Mutating an antibody Fv against an AcrR family regulator

The starting design was an antibody Fv with no reliable modelled position on its target, an AcrR family transcriptional regulator from Actinomycetes. Every structure and binding effect described here was predicted by computer, and none was measured.

Target sequence: MTGAKGEKPERAQHLPLAVRKELVLDAALRVSLRDGDAVSMDAVAAEAGVAKTVLYRCWSNRDTMLQALDQRESSRLAEQLTTALDAAQAESDPARALHGVLVAYFAAVRDSPDSYRLLYGTRVRADRAQAVQGSRSRAITRLTPVLRGWLDGSDSLPGSERRANALAALAVGAAESGARLLLDPESDWSPEELADSVRTLFAGGVPAFDD

Starting design: VH: QVQLQESGPGLVAPSQSLSITCTVSGFSLANSFVNWVRQPPGKGLEWLGMIVGERSAAYNSALKSRLSISKDNSKSQVFLKMNSLHTDDTARYYCARDNGGAFDYWGQGTTVTVSS VL: DIVLTQSPASLSASVGETVTITCRASGNIEDYLAWYQQKQGKSPQLLVYYASNSADGVPSRFSGSGSGTQYSLKINSLQPDDFGSYYCQHYYDEFTFGGGTKLEIK

Structure prediction before any mutation:
Amino acid sequence: MTGAKGEKPERAQHLPLAVRKELVLDAALRVSLRDGDAVSMDAVAAEAGVAKTVLYRCWSNRDTMLQALDQRESSRLAEQLTTALDAAQAESDPARALHGVLVAYFAAVRDSPDSYRLLYGTRVRADRAQAVQGSRSRAITRLTPVLRGWLDGSDSLPGSERRANALAALAVGAAESGARLLLDPESDWSPEELADSVRTLFAGGVPAFDD
Amino acid sequence: QVQLQESGPGLVAPSQSLSITCTVSGFSLANSFVNWVRQPPGKGLEWLGMIVGERSAAYNSALKSRLSISKDNSKSQVFLKMNSLHTDDTARYYCARDNGGAFDYWGQGTTVTVSS
Amino acid sequence: DIVLTQSPASLSASVGETVTITCRASGNIEDYLAWYQQKQGKSPQLLVYYASNSADGVPSRFSGSGSGTQYSLKINSLQPDDFGSYYCQHYYDEFTFGGGTKLEIK
């Protein structure tokens, strides 16, 4: 059975507003990575292949468009990581928990490199600083109990929570450095290799804090 | 010849996730839009979402928080994932090709039952 | 969000009759409206797109009309195979279906 032909509208003559918004954000991502702070509505409209009037029906101005882009890209990165952190808190083996989180984090970065570069690259927009800080703090908070599981068998030892928190912050820092390495075009590391390296460092080092 | 075929799990427990695959043939997935639509038993059609770009999709605004749509052009497959299932999510799930906004080819659909 | 109100919800008619099904949009959808037929146990099939354009292979007794917020599907000289459910759908801001009209034999 053949579909409609001959009398149907030309393909893409009209796309629903929701679809146009997604196409525009795809273009805004490419333009933002190319132009940085110089990103403009004109450049985004040209990149998307739409008239400026079509673009302004999607968002009323540059800042609301870029905020929508940031929200979309951070959701892409967060989905896999949130799932991994939930699983890690249910995992009884701290080494498997840390490894699972790290693999998911590096996989998310590799699967969405442009999202990572937009939000966490070295030349990000200043208005993103609060969101980045919030994400880092939540990761540290979620990872602290995982690392506490490696510190000695008494949860009541003085300073154990403080040390676990410091180790969680260090693990987040190592993950951020690993992400930059993963995306280096001259690098051939895999998410699994990087996750194994960080886990191995912690597995060898964390028991040494037994005083 | 344009064809779409859905493949899904059949029975899924509440609170779990649903994953359905749409395999297409007879047209290029890279140059086409594919939509997901569901129909609860004895009820009407409800649009769920559409794959737009390589990693972008548009969603029914009422269901957006639970939906994820992706594709793999090399396998000619489009994927639907729905989280936090309720018994109300019991339905026949269709994929359909978009042609200028109208859905000109539909799969046969796959029935998903959400039950304990 | 533009919703569609389809009427009637059900309709009984005899072979040979002419029926009209209506679809009202809560806002102007600029003719971006399609009609689908769904026979019992089957997938929907496209009848009309862009308010009034017939899809390939659709009998001429099916015709779409309307503009703005008011749209209709007319079926002349009903055949036994025409009984089933009919849905309108707009594609203006999202893809939204009407509630459907069940066309039954009298």
């Amino acid at each position: 059975m053949t579909g409609a032909k001959g009398e149907k509208p030309e393909r893409a003559q009209h796309l629903p507003l929701a679809v146009r918004k997604e196409l525009v954000l795809d273009a805004a991502l490419r333009v933002s990575l190319r132009d940085g702070d110089a990103v403009s509505m004109d450049a985004v409209a040209a990149e998307a292949g739409v008239a400026k009037t079509v673009l302004y029906r999607c968002w009323s101005n540059r800042d609301t468009m870029l905020q929508a882009l940031d929200q979309r890209e951070s959701s892409r990165l967060a989905e896999q990581l949130t799932t991994a952190l939930d699983a890690a808190q249910a995992e009884s083996d701290p080494a498997r928990a840390l490894h699972g989180v790290l693999v998911a984090y590096f996989a998310a970065v590799r699967d969405s490199p442009d999202s990572y570069r937009l939000l966490y690259g070295t030349r990000v927009r200043a208005d993103r600083a609060q969101a980045v800080q919030g994400s880092r703090s939540r990761a540290i908070t979620r990872l602290t109990p995982v690392l506490r599981g490696w510190l000695d068998g008494s949860d009541s030892l003085p300073g154990s929570e403080r040390r676990a928190n410091a180790l969680a912050a260090l693990a987040v820092g190592a993950a951020e450095s690993g992400a930059r390495l993963l995306l280096d075009p001259e690098s051939d590391w895999s998410p699994e290799e990087l996750a194994d390296s960080v886990r191995t460092l912690f597995a060898g080092g964390v028991p040494a804090f037994d005083d | 010849q344009v064809q779409l075929q859905e493949s899904g799990p059949g029975l899924v427990a509440p609170s779990q996730s649903l994953s359905i695959t749409c395999t297409v043939s007879g047209f290029s997935l890279a140059n086409s839009f594919v939509n997901w639509v569901r129909q609860p038993p004895g009820k009407g059609l409800e649009w769920l979402g559409m794959i737009v770009g390589e990693r972008s999709a548009a969603y029914n605004s009422a269901l957006k928080s639970r939906l994820s749509i992706s594709k793999d052009n090399s396998k000619s497959q489009v994927f639907l994932k729905m989280n936090s299932l309720h018994t109300d999510d019991t339905a026949r799930y269709y994929c359909a090709r978009d042609n200028g906004g109208a859905f000109d080819y539909w799969g046969q659909g796959t029935t998903v039952t959400v039950s304990s | 969000d533009i919703v569609l109100t389809q009427s009637p919800a059900s309709l009984s008619a005899s072979v040979g009759e002419t029926v009209t099904i209506t679809c009202r949009a809560s806002g102007n959808i600029e003719d971006y409206l399609a009609w689908y037929q769904q026979k019992q146990g089957k997938s929907p099939q496209l009848l009309v797109y862009y308010a009034s354009n017939s899809a390939d292979g659709v009998p001429s007794r099916f015709s779409g009309s309307g503009s703005g917020t008011q749209y209709s599907l007319k079926i002349n000289s009903l055949q036994p195979d025409d009984f089933g459910s009919y849905y309108c759908q707009h594609y203006y801001d999202e893809f939204t279906f009407g509630g459907g009209t069940k066309l039954e034999i009298k």

Numbering runs sequentially along each chain. Antibody residues are marked VH or VL, and unmarked residues belong to the target. Each variant was compared with the parent sequence, meaning the best design up to that point.

Introducing VL Y32E into CDR-L1 decreased the predicted affinity. An aromatic ring gave way to a negative charge, but neither version had a dependable pose, so contacts could not explain the drop.

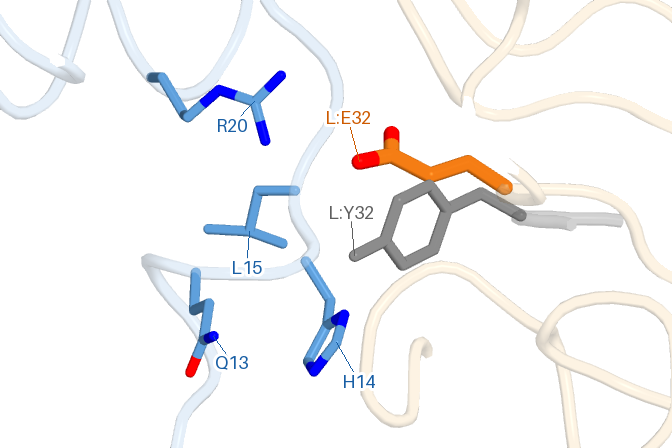
VL Y32E near Gln13, His14, Leu15 and Arg20, with the old side chain gray, the new one orange and target residues blue. Only one of the repeated predictions is pictured each time, with dashes for its possible hydrogen bonds; the discussion ignores those that don't recur across predictions.

The model suggested that VL F95Y, in CDR-L3, left affinity far higher than before. The previously unplaced Fv now had a defined pose, with VL Tyr95 against Pro16 in a target loop. Aromatic rings stack well on proline, although that did not explain why an added hydroxyl mattered so much. This became the parent sequence.

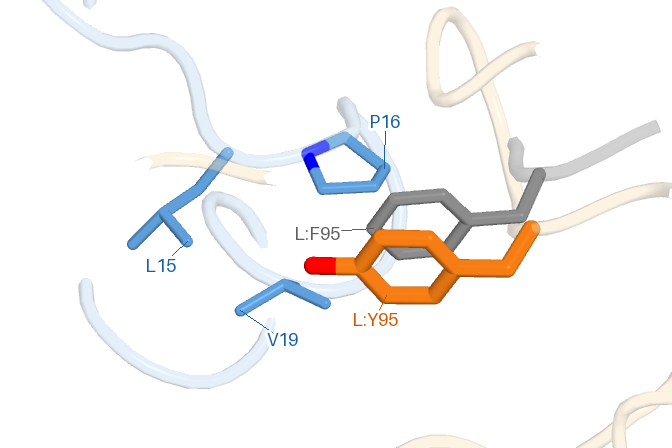
VL F95Y with target Leu15, Pro16 and Val19.

Predicted affinity following VH V52R, in CDR-H2, turned out much lower. The valine had rested on Val19, Glu22 and Leu23 along a target helix, and with arginine the pose became uncertain. A long, charged side chain probably fitted this largely hydrophobic patch poorly, even with a glutamate nearby.

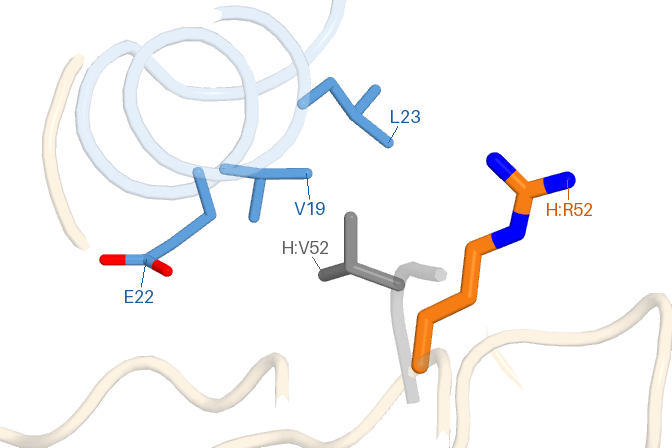
VH V52R with target Val19, Glu22 and Leu23.

Following VH S56L, also in CDR-H2, the target was expected to be bound far more weakly than by the parent sequence. The serine had hydrogen-bonded to Asp26 on the same helix. Leucine is larger and has no hydroxyl to offer a carboxylate, which may be why the model could no longer place the Fv with confidence.

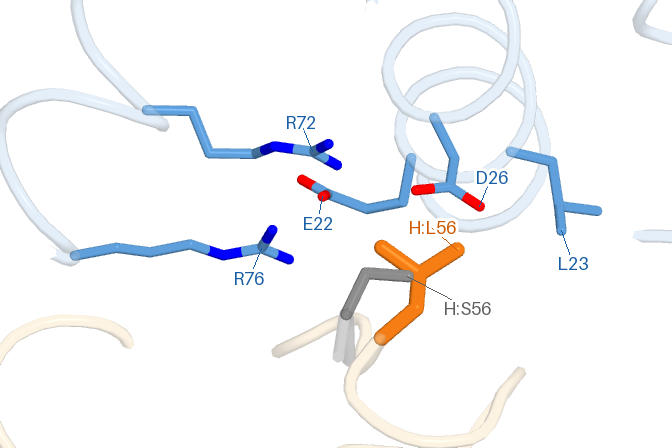
VH S56L with target Glu22, Leu23, Asp26, Arg72 and Arg76.

The takeaway for VL Y50F+Y92E was that modelled binding deteriorated. In CDR-L2, VL Tyr50 had packed against and hydrogen-bonded to Arg11, whereas phenylalanine made no lasting contact. In CDR-L3, VL Glu92 paired backbones with Leu17, replacing the tyrosine's backbone bond to His14. VH Val52 also lost Val19, and VH Gly100 lost its backbone bond to His14. The missing VL Tyr50 hydroxyl was a plausible cause, but the mutations were not separated.

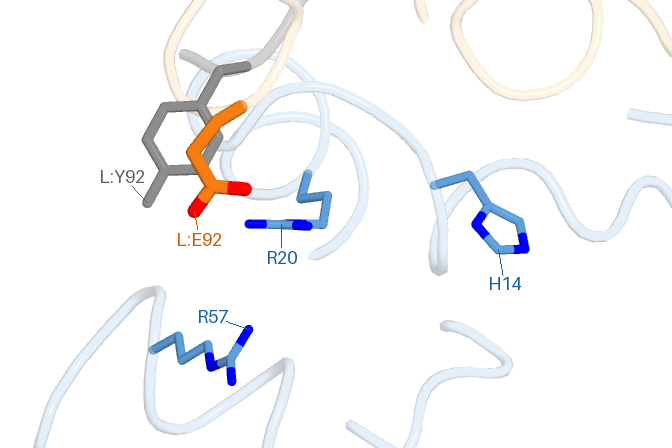
VL Y92E with target His14, Arg20 and Arg57.

VH V52L gave a much worse predicted binder. Leucine still touched Glu22 and Leu23 but let go of Val19. The pose shifted, and VH Arg55 lost its hydrogen bonds to Arg76, Asp111 and Ser112. Being hydrophobic was apparently not enough here, and the extra length may have pushed CDR-H2 out of place.

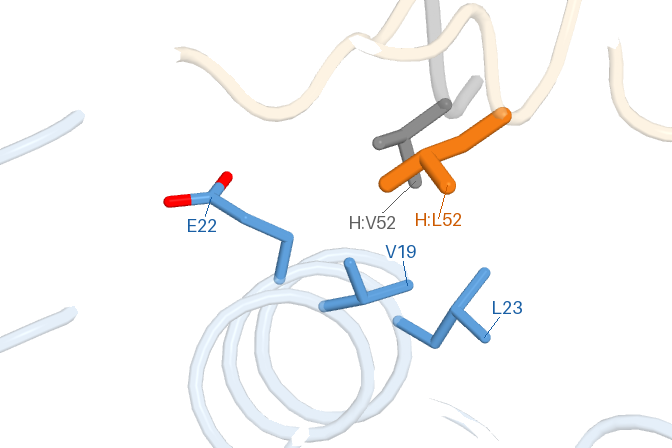
VH V52L with target Val19, Glu22 and Leu23.

Introducing VH F33L+VL D56S sharply decreased the computed affinity. VH Phe33 in CDR-H1 had packed on Leu15 and Leu23, and VL Asp56 in CDR-L2 had formed a salt bridge with Lys8. With the ring and the charge both gone, no reliable pose remained. Either loss could have been responsible.

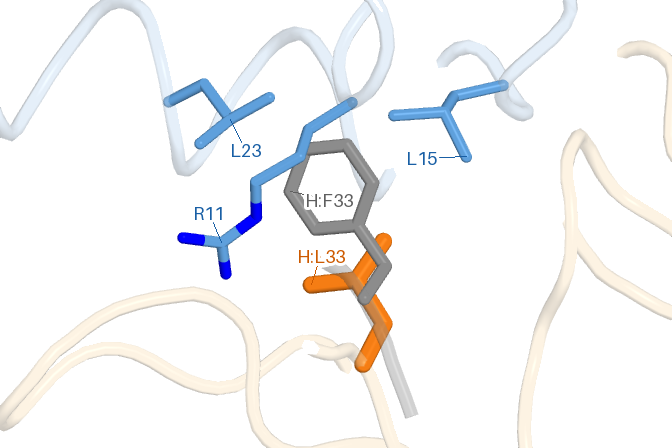
VH F33L with target Arg11, Leu15 and Leu23.

The model put affinity higher than before with VH G100K+VL D93E. In CDR-H3, VH Gly100 had paired backbones with His14. The lysine instead packed on Glu10, formed a salt bridge with it and bonded through its backbone to Gln13. In CDR-L3, VL Glu93 kept the aspartate's backbone pairing with Ala18 and extended it to Leu17. VL Tyr50 gained packing and a backbone bond to Lys8, while VL Tyr92 lost its bond to His14. Both the charge match and the backbone pairing could have helped, and the mutations entered the parent sequence together.

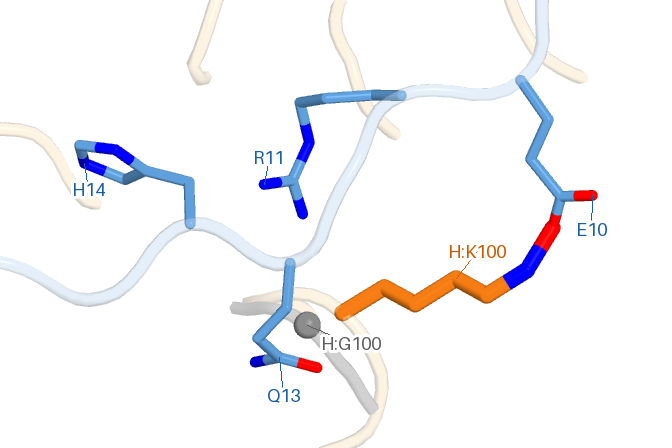
VH G100K with target Glu10, Arg11, Gln13 and His14.

Computed affinity following VH G53R+A58F turned out far lower. Both sites lie in CDR-H2, where the glycine had only grazed Asp26 and the alanine had packed on Val19. The variant had no dependable pose. Crowding against the helix seemed likely, though neither large side chain could be blamed individually.

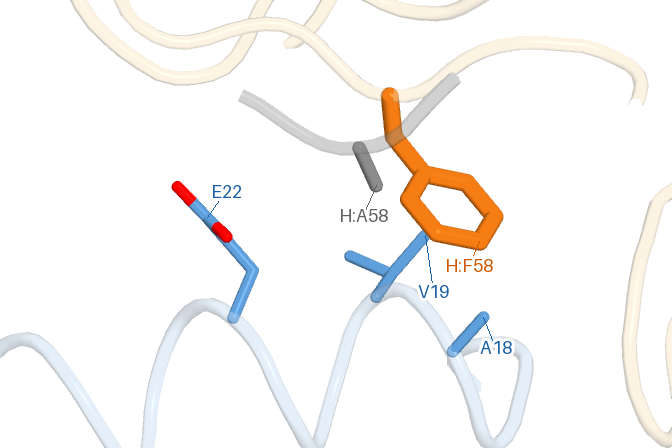
VH A58F with target Ala18, Val19 and Glu22.

Following VH S56T, the target was predicted to be bound less well than by the parent sequence. Threonine kept the Asp26 hydrogen bond, added one to Arg76 and packed on Glu22 and Asp26, but VH Val52 lost touch with Glu22. The new contacts did not pay off. Taken with the leucine variant, this suggested that the site had little room beyond serine.

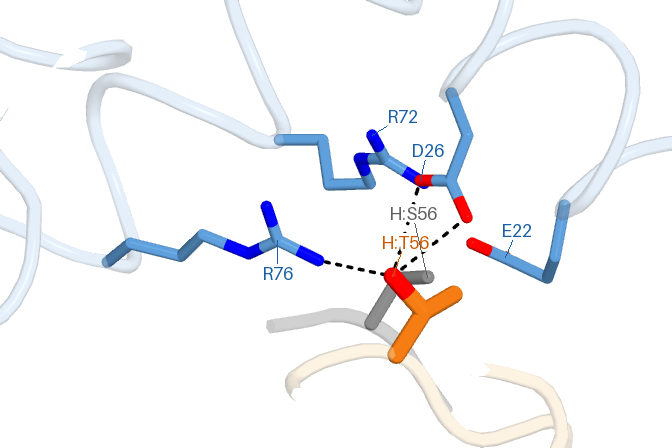
VH S56T with target Glu22, Asp26, Arg72 and Arg76.

The takeaway for VH V52I was weaker predicted binding. Isoleucine preserved the packing on Val19, Glu22 and Leu23, and the only loss was VL Tyr50's backbone bond to Lys8, so local contacts explained little. Still, every replacement tried here was larger than valine and fared worse, which pointed to a tight fit.

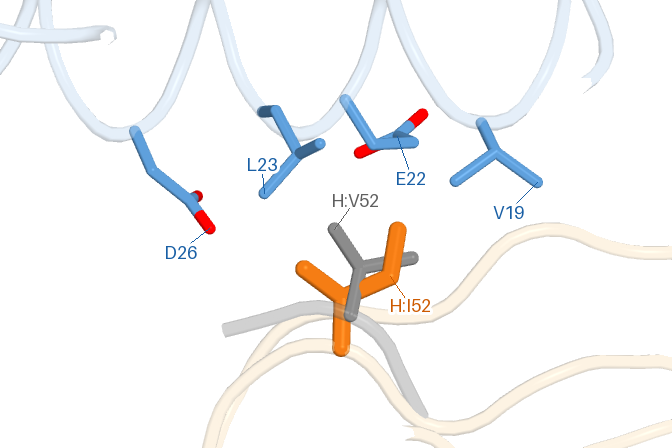
VH V52I with target Val19, Glu22, Leu23 and Asp26.

VH D98T, in CDR-H3, made a better predicted binder. The aspartate had only brushed Gln13, whereas threonine packed against Glu10. Removing a negative charge beside that glutamate probably eased the approach. This mutation was added to the parent sequence.

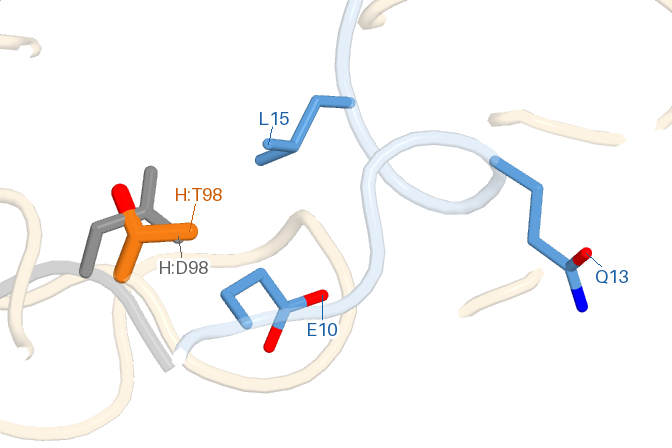
VH D98T with target Glu10, Gln13 and Leu15.

Introducing VL Y92R left the predicted affinity about unchanged. Like the tyrosine, arginine paired backbones with Leu17, an interaction that needs no particular side chain. It brought a positive charge close to Arg57, while VL Glu30 gained a salt bridge to that residue, and these effects may have cancelled. The parent sequence kept its tyrosine.

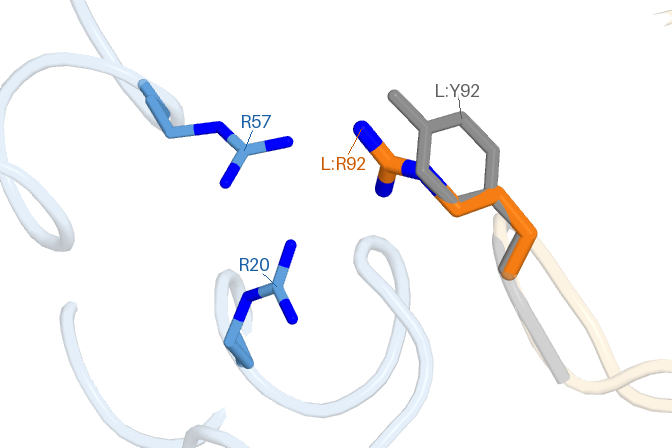
VL Y92R with target Arg20 and Arg57.

The model suggested that VL Y95A left affinity lower than before. Alanine lost the tyrosine's hold on Pro16 and made no stable contact of its own. VH Met50 picked up packing on Pro16, VH Ala58 on Ala18 and VL Glu93 on Leu17, while VH Val52 lost Val19. This rearrangement apparently could not replace the tyrosine.

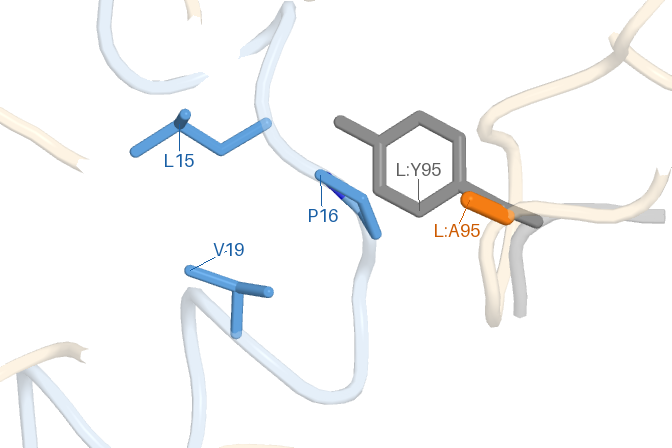
VL Y95A with target Leu15, Pro16 and Val19.

Modelled affinity following VL Y91R, in CDR-L3, turned out lower. The tyrosine had packed on His14 and Pro16. Arginine kept His14 and hydrogen-bonded to the backbone of Gln13 and His14, but gave up Pro16, and VL Glu93 lost its pairing with Leu17. The polar contacts seemed a poor trade for the tyrosine's fit against the proline.

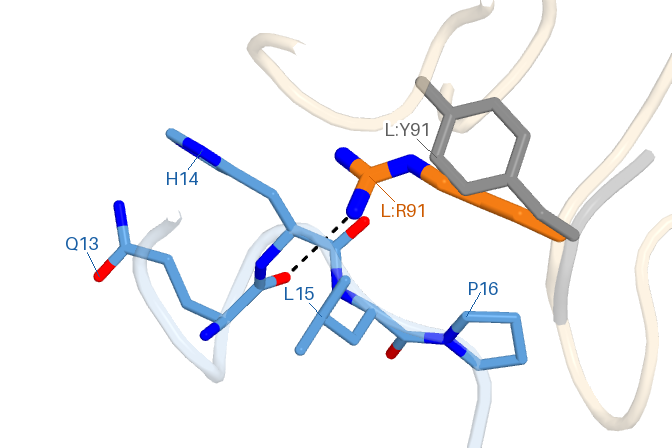
VL Y91R with target Gln13, His14, Leu15 and Pro16.

Following VH F33E+VL Y91W, the target was expected to be bound much more weakly. VH Phe33 had packed on Glu10, Leu15 and Leu23. Of those, glutamate kept only Leu15, turning to Arg11 for packing and a salt bridge. VL Trp91 stayed on Pro16, added Leu15 and exchanged the tyrosine's packing on His14 for a bond to its backbone. The pose shifted, with new hydrogen bonds from VH Asn31 to Arg11, VH Ser56 to Arg76 and VL Tyr50 to His14. A charge beside the leucines or an oversized ring could each have caused the drop.

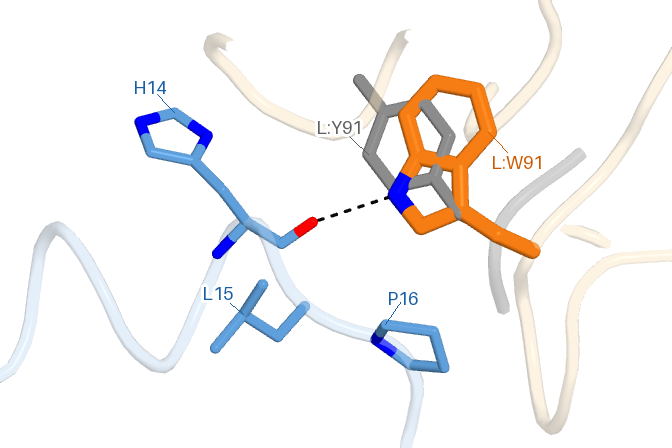
VL Y91W with target His14, Leu15 and Pro16.

The best design overall carried VH D98T+G100K and VL D93E+F95Y. It had a confidently modelled interface and was predicted to bind far better than the starting design.

Final design: VH: QVQLQESGPGLVAPSQSLSITCTVSGFSLANSFVNWVRQPPGKGLEWLGMIVGERSAAYNSALKSRLSISKDNSKSQVFLKMNSLHTDDTARYYCARTNKGAFDYWGQGTTVTVSS VL: DIVLTQSPASLSASVGETVTITCRASGNIEDYLAWYQQKQGKSPQLLVYYASNSADGVPSRFSGSGSGTQYSLKINSLQPDDFGSYYCQHYYEEYTFGGGTKLEIK

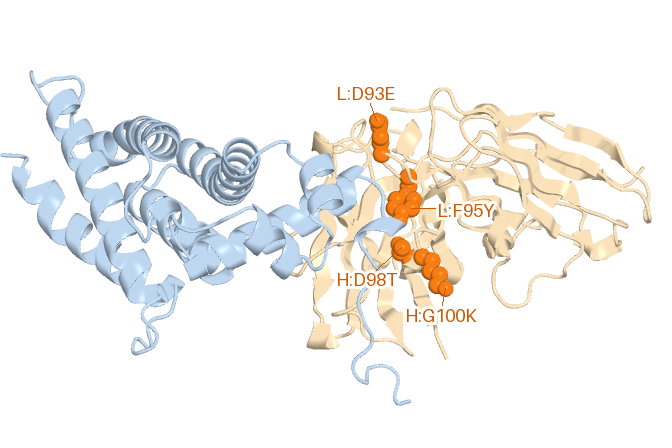
The final complex, with the target pale blue, the Fv pale orange and side chains that differ from the start as orange spheres.

The predictions favored a binder that gripped the target's N-terminal stretch and the helix following it. Around Pro16, they preferred tyrosine at both VL 91 and VL 95. VL Tyr92 and VL Glu93 paired backbones with the start of the helix at Leu17 and Ala18, with VL 92 tolerating arginine, and VL Tyr32 bonded to the backbone of Gln13.

Along the helix, they favored compact side chains, with VH Val52 on Val19, Glu22 and Leu23, and VH Ser56 bonded to Asp26. VH Met50 and VH Ala58 also covered Val19, and VH Arg55 reached Arg76, Asp111 and Ser112. VH Phe33 spanned Glu10, Leu15 and Leu23, though it was never mutated alone. Near Glu10, neutral VH Thr98 was preferred to aspartate. VH Lys100 arrived with VL Glu93, and in the final model it and VH Gly101 held Glu10 through their backbones rather than by a salt bridge.

The changes to avoid, by these predictions, were extra bulk in CDR-H2, a negative charge at VH 98 and loss of the tyrosines around Pro16. New hydrogen bonds or salt bridges were no guarantee of better predicted binding when existing packing was disturbed.